The target is a putative transcriptional regulator from Thermoanaerobacteraceae, possibly a single domain of it.

Target sequence: MKNTKRINLIRIRKNNGLKVKDIANLLGISMSHYYKIEEGIRNPNLETSIKLSKILGSTIEELFSIDKLDDSSQKAV

Starting nanobody binder, numbered sequentially like the target: QVQLQESGGGLVQAGGSLRLSCAASGSTSNIFRMGWYRQAPGKQRELVAHSNRDGFKMYADSVKGRFTISRDNAKNTVYLQMNSLKPEDTAVYYCNAISKIGSYDREPYWGQGTQVTVSS

Computed backbone of the complex, before any changes:
């Protein structure tokens, strides 16, 4: 099972001008823990997801959408 | 274009209090978040507190229970009440504002910084 990097989360964090250190501190988690969330290795719990949505001014769907299947970039049937 | 004007820094003894203010002017209608960062000598800048327009507030663990952020949306002004100050709170404090431009785009703005010095 392949981890899917959370490109939208990363883009929105950078566009907010936030370093990983900053957002991890706000969430009360380690930088390593947060980095694993961005890399798709780890899923945020509900509390962390809600905090991220508020911090970044984005919906949970915008941050964590997985409906795009990058590994199956074949033409749709 | 947003300008941020900070005030309220200074020298205070440990255990004391200070209140910082930051007023935003210019094109302020799209500001969704205002907050405070700090940078101590020889350290990286770190986030202290956020306040969203809707009243959502978040604090770094190191300041919870001691600092309180508040916001006056009509004046586009954010305040940081700092109580029970410690020498490790000594830093330049920067006001920050973020405008939301679209689903993914944000425009950050920064103040000039105000020095807070806590003597033991």
């Amino acid at each position: 099972m392949k981890n899917t990097k959370r490109i939208n989360l990363i883009r929105i964090r950078k566009n907010n001008g936030l370093k990983v250190k900053d957002i991890a501190n706000l969430l009360g988690i380690s930088m390593s823990h947060y980095y694993k969330i961005e890399e798709g290795i780890r899923n945020p719990n509900l509390e962390t997801s809600i905090k991220l949505s508020k911090i970044l001014g984005s919906t949970i769907e915008e941050l964590f959408s997985i409906d795009k299947l990058d590994d199956s970039s074949q033409k749709a049937v | 274009q947003v300008q941020l004007q900070e005030s309220g820094g200074g020298l205070v003894q440990a255990g004391g209090s200070l209140r910082l203010s930051c007023a935003a002017s210019g094109s302020t209608s799209n500001i969704f978040r205002m907050g405070w960062y700090r940078q101590a000598p020889g350290k990286q800048r770190e986030l202290v507190a956020h306040s969203n327009r809707d009243g959502f507030k978040m604090y770094a663990d190191s300041v919870k229970g001691r600092f309180t952020i508040s916001r006056d949306n009509a004046k586009n002004t954010v305040y940081l009440q700092m109580n029970s100050l410690k020498p490790e709170d000594t830093a330049v404090y920067y006001c920050n504002a973020i405008s939301k431009i679209g689903s993914y785009d944000r425009e950050p703005y920064w103040g000039q910084g105000t020095q807070v010095t806590v003597s033991s």

All structures and binding outcomes here are computer predictions rather than measurements.

Step 1. What does N52H/R106Y do to predicted affinity for the target?

Result: It leaves it about unchanged, so the starting design remains the running best. In the binder's CDR2, His52 keeps the hydrogen bond Asn52 makes to the backbone of target Lys54. In CDR3, Tyr106 preserves arginine's hydrogen bonds to target Leu56, Gly57 and Ser58, while its packing shifts from Asn15 and Asn16 to Ile12 and Asn15. Another large, hydrogen-bonding side chain can apparently stand in here.

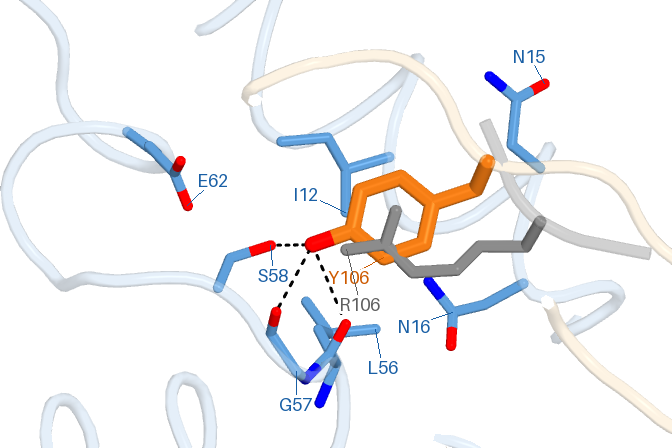
R106Y near target Ile12, Asn15 and Ser58, with the old side chain gray, the new one orange and target residues blue. Here and below, any dashes link polar atoms that lie close in one sampled model; the text goes by what most predictions agree on, which may be fewer bonds.

Step 2. Is S103F/R106G predicted to strengthen binding?

Result: No, predicted binding gets weaker, and the model finds no reliable pose. Phenylalanine cannot form the hydrogen bond from binder Ser103 to target Glu62, and glycine removes the whole Arg106 side chain. Either CDR3 change could be responsible.

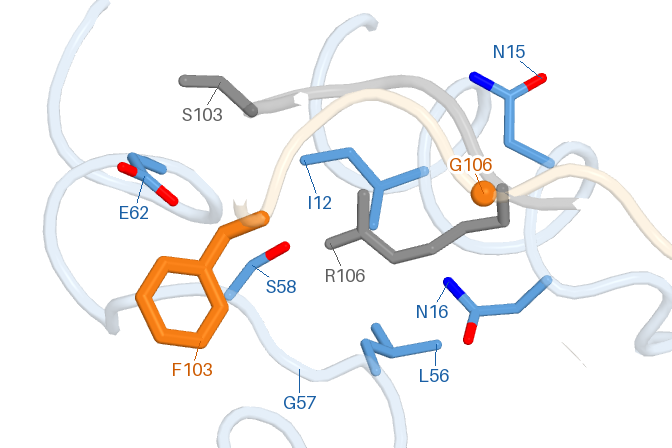
R106G and S103F near target Asn15, Ser58 and Glu62.

Step 3. How would R33K change the modelled interaction?

Result: It likely wouldn't change it. Like the arginine it replaces in CDR1, binder Lys33 hydrogen-bonds to target Asn16 and the Ile55 backbone, so one long, positive donor does the work of another.

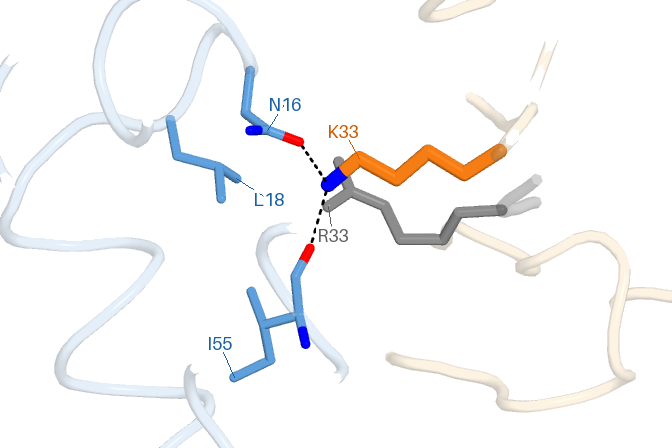
R33K near target Asn16, Leu18 and Ile55.

Step 4. Evaluate the effect of N52D/D105G on predicted affinity.

Result: There is no discernible effect. Binder Asp52, lacking asparagine's amide donor, loses the bond to the backbone of target Lys54. Gly105 gives up CDR3's salt bridge to target Arg11 and only grazes Asn15. Neither bond seems essential.

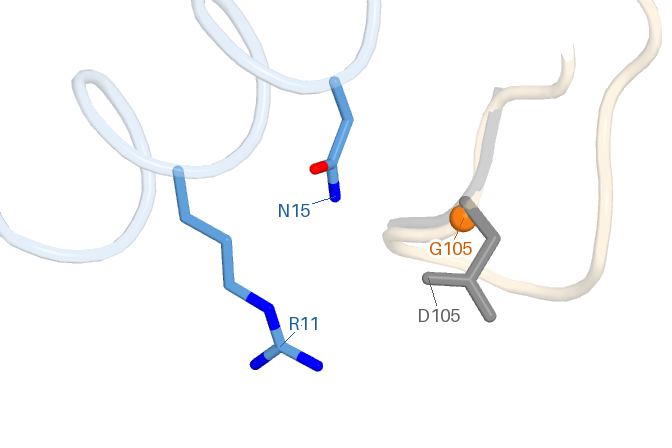
D105G near target Arg11 and Asn15.

Step 5. Is my colleague right that I98G should bind more poorly than the running best?

Result: Yes, the prediction agrees, and no dependable pose emerges. Binder Ile98 rests against target Asn16. Glycine removes that packing and may also loosen CDR3. Because this mutation stands alone, the loss can be assigned to position 98.

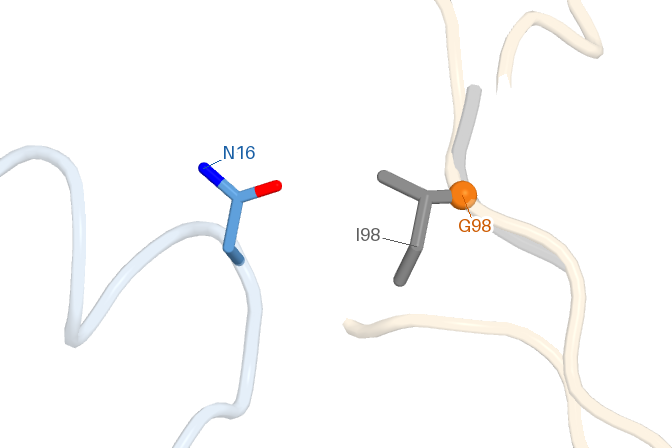
I98G near target Asn16, with the variant laid onto the earlier design's pose.

Step 6. What does F56G/Y104F do to predicted affinity?

Result: It lowers it, leaving the binding geometry uncertain. In the running best, Phe56 in CDR2 lies against target Lys54, and Tyr104 in CDR3 against target Asn8, Arg11 and Ile12. One position loses its ring and the other its hydroxyl, and their effects cannot be separated.

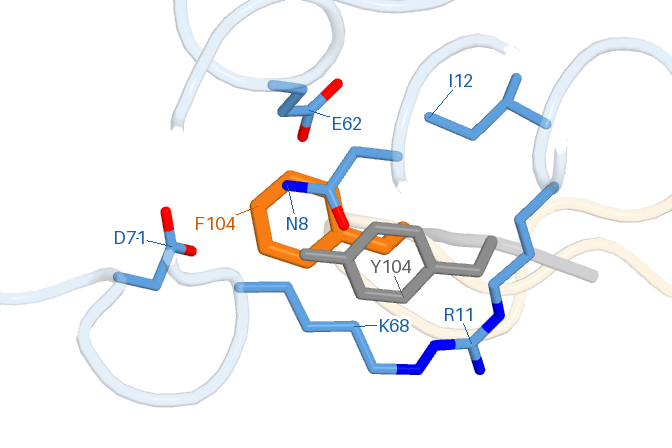
Y104F near target Asn8, Arg11 and Ile12.

Step 7. Is R33L predicted to strengthen binding?

Result: No, predicted binding stays about the same. Binder Leu33 merely brushes target Asn16 and Ile55, and its nonpolar side chain cannot reproduce arginine's hydrogen bonds to them. Those bonds appear dispensable.

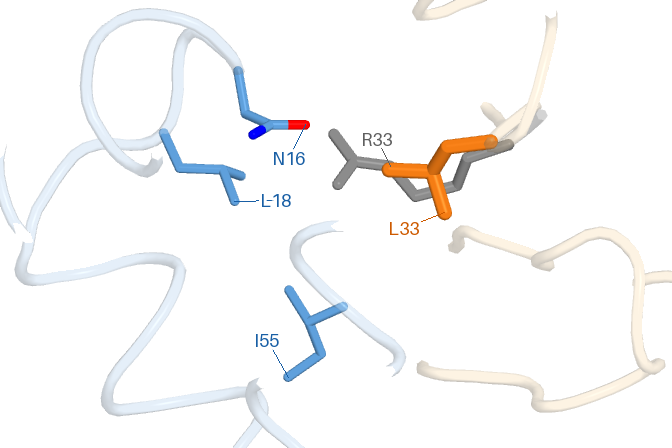
R33L near target Asn16, Leu18 and Ile55.

Step 8. How would F56L/Y104A change the modelled interaction?

Result: It would weaken it, and the model cannot place the binder reliably. Leucine offers target Lys54 no flat ring, while alanine is too short to cover target Asn8, Arg11 and Ile12. As in step 6, both binder positions change together, so the cause remains open.

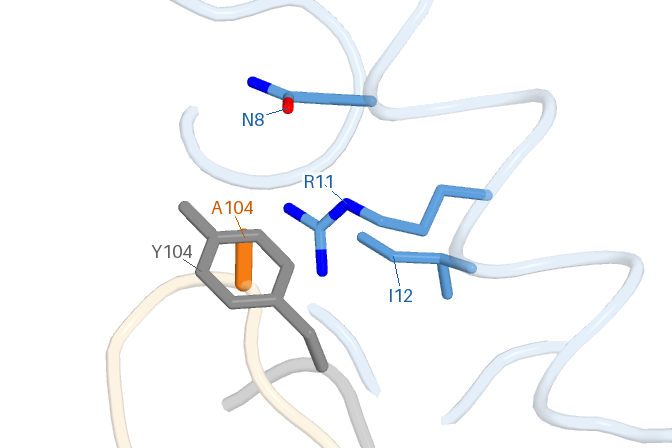
Y104A near target Asn8, Arg11 and Ile12.

Step 9. Evaluate the effect of N52D/M58E on predicted affinity.

Result: Predicted affinity decreases, with no trustworthy pose. N52D is tolerated in step 4, which casts suspicion on M58E. Binder Met58, in CDR2, sits against target Leu26 and Ile55, a hydrophobic patch where burying a charged glutamate would probably be costly.

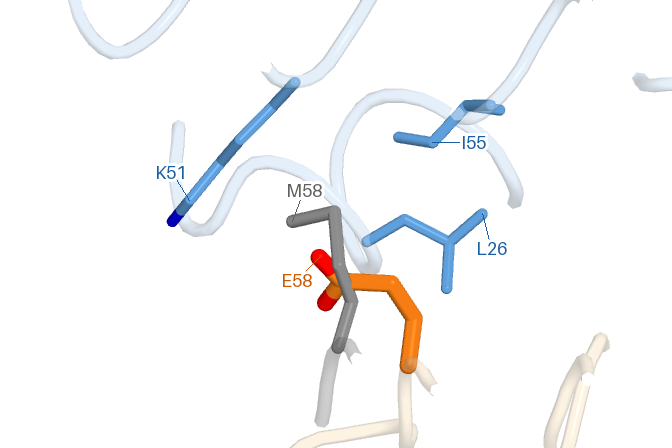
M58E near target Leu26, Lys51 and Ile55.

Step 10. Is my colleague right that F56Y/D105N should bind more poorly than the running best?

Result: No, predicted binding is comparable, and the starting design stays in place. Binder Tyr56 lies against target Lys54 as phenylalanine does. Neutral Asn105 forfeits the salt bridge to target Arg11, again suggesting that this charge pair contributes little.

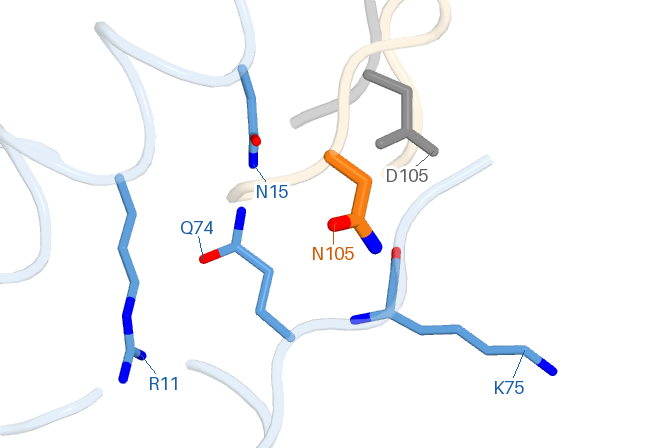
D105N near target Arg11 and Asn15.

Step 11. What does F32N/P108R do to predicted affinity?

Result: It raises it, and this variant becomes the running best. In CDR1, Asn32 gives up phenylalanine's packing on target Leu56 and Gly57, hardly reaching the latter. In CDR3, where proline only skims target Asn15, the longer Arg108 settles against Asn16 and Gly17. Binder Lys100 also gains a salt bridge to target Glu62. The added reach may explain the gain, but neither mutation is tested alone.

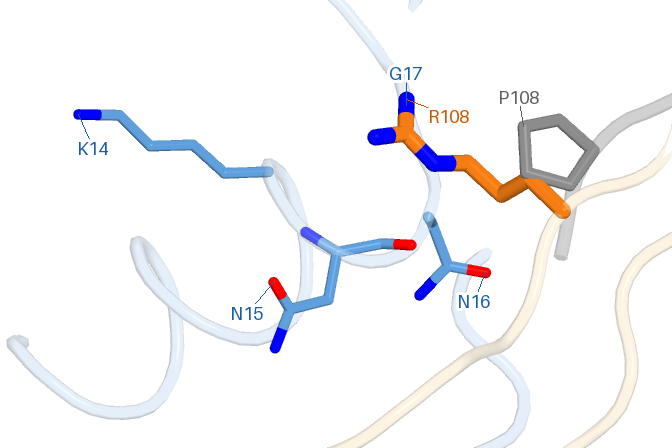
P108R near target Asn15, Asn16 and Gly17.

Step 12. Is R33T/S103R predicted to strengthen binding?

Result: Yes, predicted binding strengthens, and both mutations carry forward. Short Thr33 drops the binder's hydrogen bonds to the backbone of target Lys54 and Ile55, though binder His50 now bonds to the Ile55 backbone. Arg103 trades serine's hydrogen bond to target Glu62 for a salt bridge to Glu61, while still packing on Glu62. A positive charge plausibly suits this acidic pair, although Thr33 may also contribute.

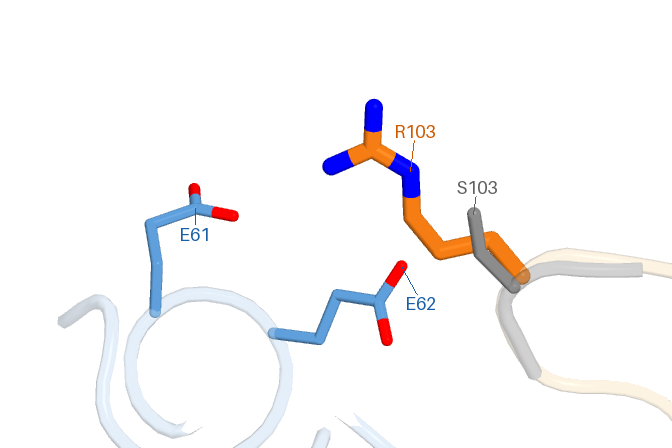
S103R near target Glu61 and Glu62.

Step 13. How would F56D/M58F change the modelled interaction?

Result: It would strengthen it, giving a new running best. Binder Asp56 still packs against target Lys54 and adds a salt bridge to it, so a ring is not required there. Binder Phe58 keeps methionine's contacts with target Leu26, Lys51 and Ile55 and extends to Lys54, although binder His50 loses its hydrogen bond. Charge pairing and broader hydrophobic coverage could both help.

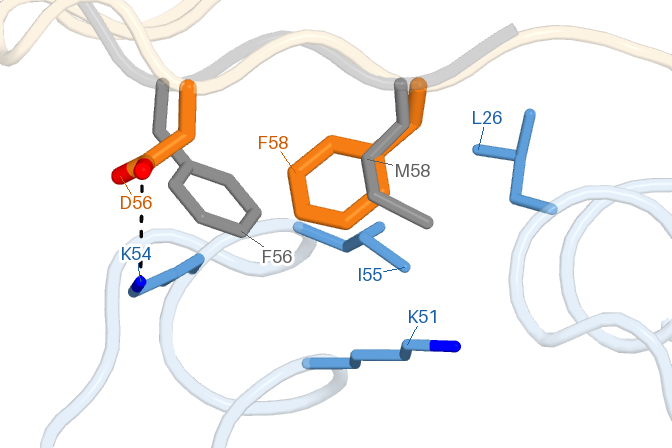
M58F and F56D near target Leu26, Lys51, Lys54 and Ile55.

Step 14. Evaluate the effect of D105E on predicted affinity.

Result: No effect is discernible, so Asp105 stays. Glutamate is one carbon longer and makes the same salt bridge to target Arg11, consistent with this binder position's tolerance of glycine and asparagine.

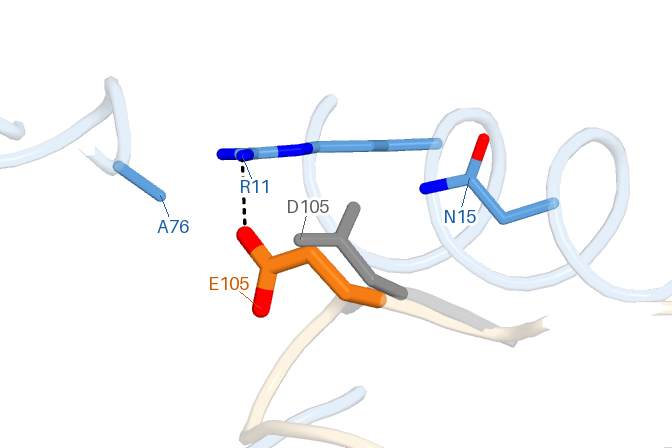
D105E near target Arg11 and Asn15.

Step 15. Is my colleague right that F58Y/R106S should bind more poorly than the running best?

Result: Yes, predicted binding is far weaker, with no convincing pose. Binder Tyr58 would bring a polar hydroxyl toward target Leu26 and Ile55. Ser106 is probably too short to span target Asn15, Asn16 and the Leu56 to Ser58 stretch as arginine does. This echoes step 2, but neither step isolates position 106.

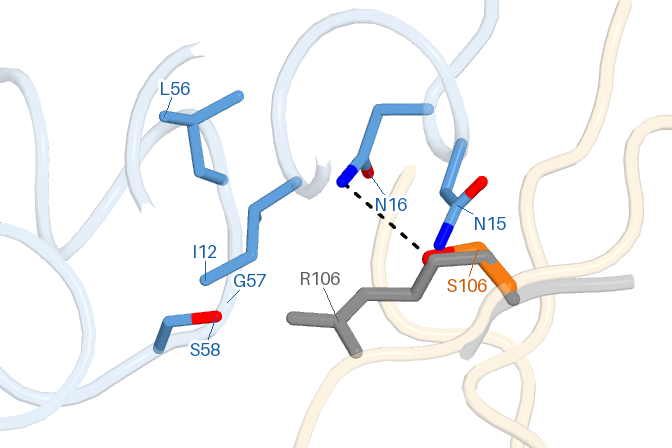
R106S near target Asn15, Asn16 and Leu56 to Ser58.

Step 16. What does I98E/K100Q do to predicted affinity?

Result: It lowers it sharply, and the pose becomes unreliable. Binder Glu98 puts a charge where isoleucine packs on target Asn16. Gln100 removes the charge behind lysine's salt bridge to target Glu62 and may disturb its bond to the Gly57 backbone. Either could be damaging.

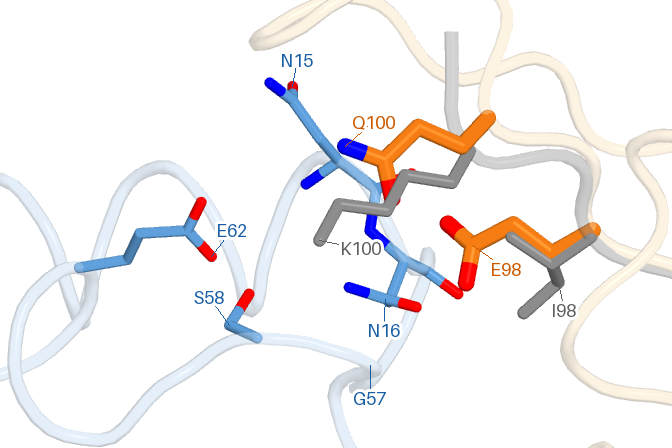
K100Q and I98E near target Asn16, Gly57 and Glu62, with the variant laid onto the earlier design's pose.

Step 17. Is I98V predicted to strengthen binding?

Result: Yes, it strengthens predicted binding and joins the running best. Valine, one carbon smaller, still packs on target Asn16. Binder Asn32 and His50 gain hydrogen bonds to the backbones of target Gly57 and Ile55 respectively, while binder Lys100 loses its bond to Gly57. A modest trim may let the surfaces settle together, whereas glycine removes too much.

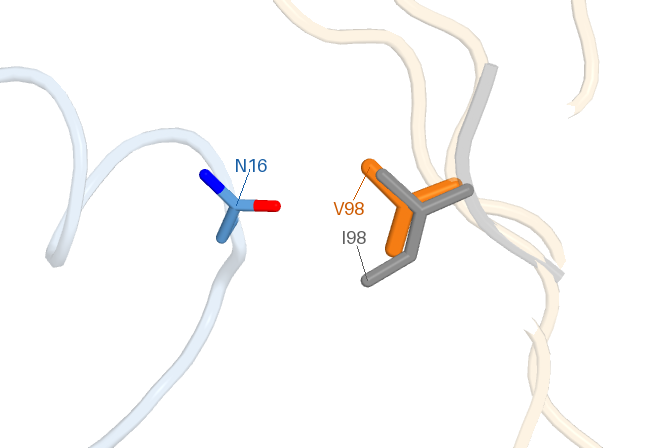
I98V near target Asn16.

Step 18. How would F58M/R103S change the modelled interaction?

Result: It would weaken it greatly. Both binder positions return to their starting residues. Met58 retains only target Leu26 from the patch phenylalanine covers, and Ser103 hydrogen-bonds to target Glu62 but loses the Glu61 salt bridge. Binder Leu47 and His50 also lose contacts. The drop suggests that at least one of Phe58 and Arg103 matters considerably.

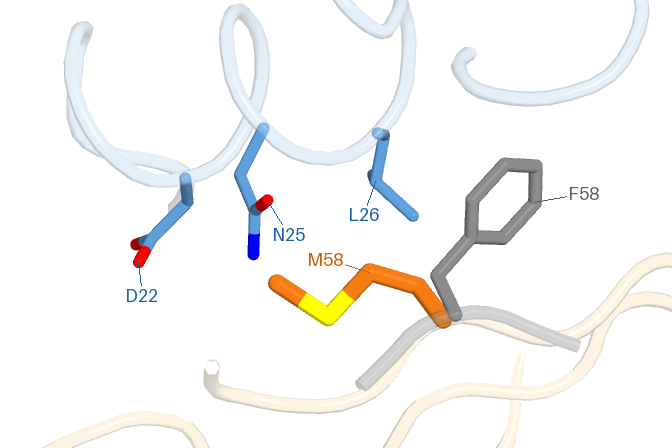
F58M near target Asp22, Asn25 and Leu26, with the old binder laid onto the new pose.

Step 19. Evaluate the effect of N32D/F58L on predicted affinity.

Result: Predicted affinity decreases steeply. Binder Asp32 loses asparagine's hydrogen bond to the backbone of target Gly57, and Leu58 packs only on target Ile55. Binder Leu47, Asn52 and Asp61 lose hydrogen bonds too. Hydrophobicity alone may not suffice at position 58, though Asp32 could share the blame.

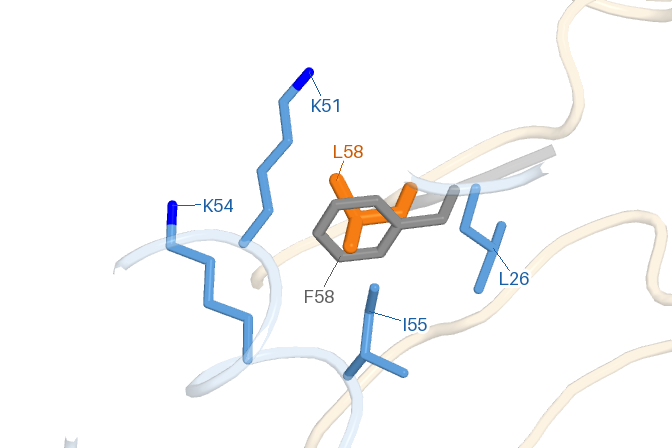
F58L near target Leu26, Lys51, Lys54 and Ile55.

The best design overall comes from step 17 and carries F32N/R33T/F56D/M58F/I98V/S103R/P108R. It has a confidently modelled interface and is predicted to bind far better than the start.

Final sequence: QVQLQESGGGLVQAGGSLRLSCAASGSTSNINTMGWYRQAPGKQRELVAHSNRDGDKFYADSVKGRFTISRDNAKNTVYLQMNSLKPEDTAVYYCNAVSKIGRYDRERYWGQGTQVTVSS

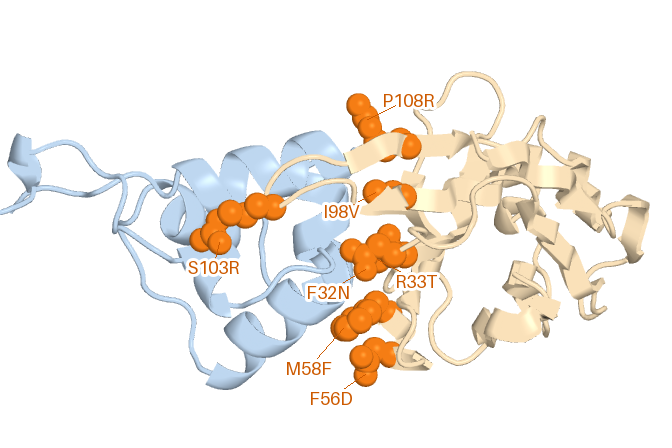
The final complex, with the target pale blue, the binder pale orange and side chains that differ from the start as orange spheres.

Against this target, the predictions favor a broad, nonpolar ring at binder position 58, covering target Leu26, Lys51, Lys54 and Ile55, with binder Leu47 and His50 packing alongside. They favor complementary charges nearby: binder Asp56 for target Lys54, and binder Lys100 and Arg103 for target Glu62 and Glu61. Around target Asn15 and Asn16, they favor a compact, branched side chain at binder position 98, a large hydrogen-bonding one at 106 and the long reach of Arg108. Binder Tyr104 is worth keeping against target Asn8, Arg11 and Ile12, as is Asn32 for the backbone of target Gly57. Binder positions 33, 52 and 105 appear forgiving.

The predictions argue against glycine or glutamate at binder position 98, replacing Phe58, shrinking residue 106, altering Tyr104 and neutralizing Lys100. Only the position 98 glycine is tested alone, so the other cautions are inferences from paired mutations.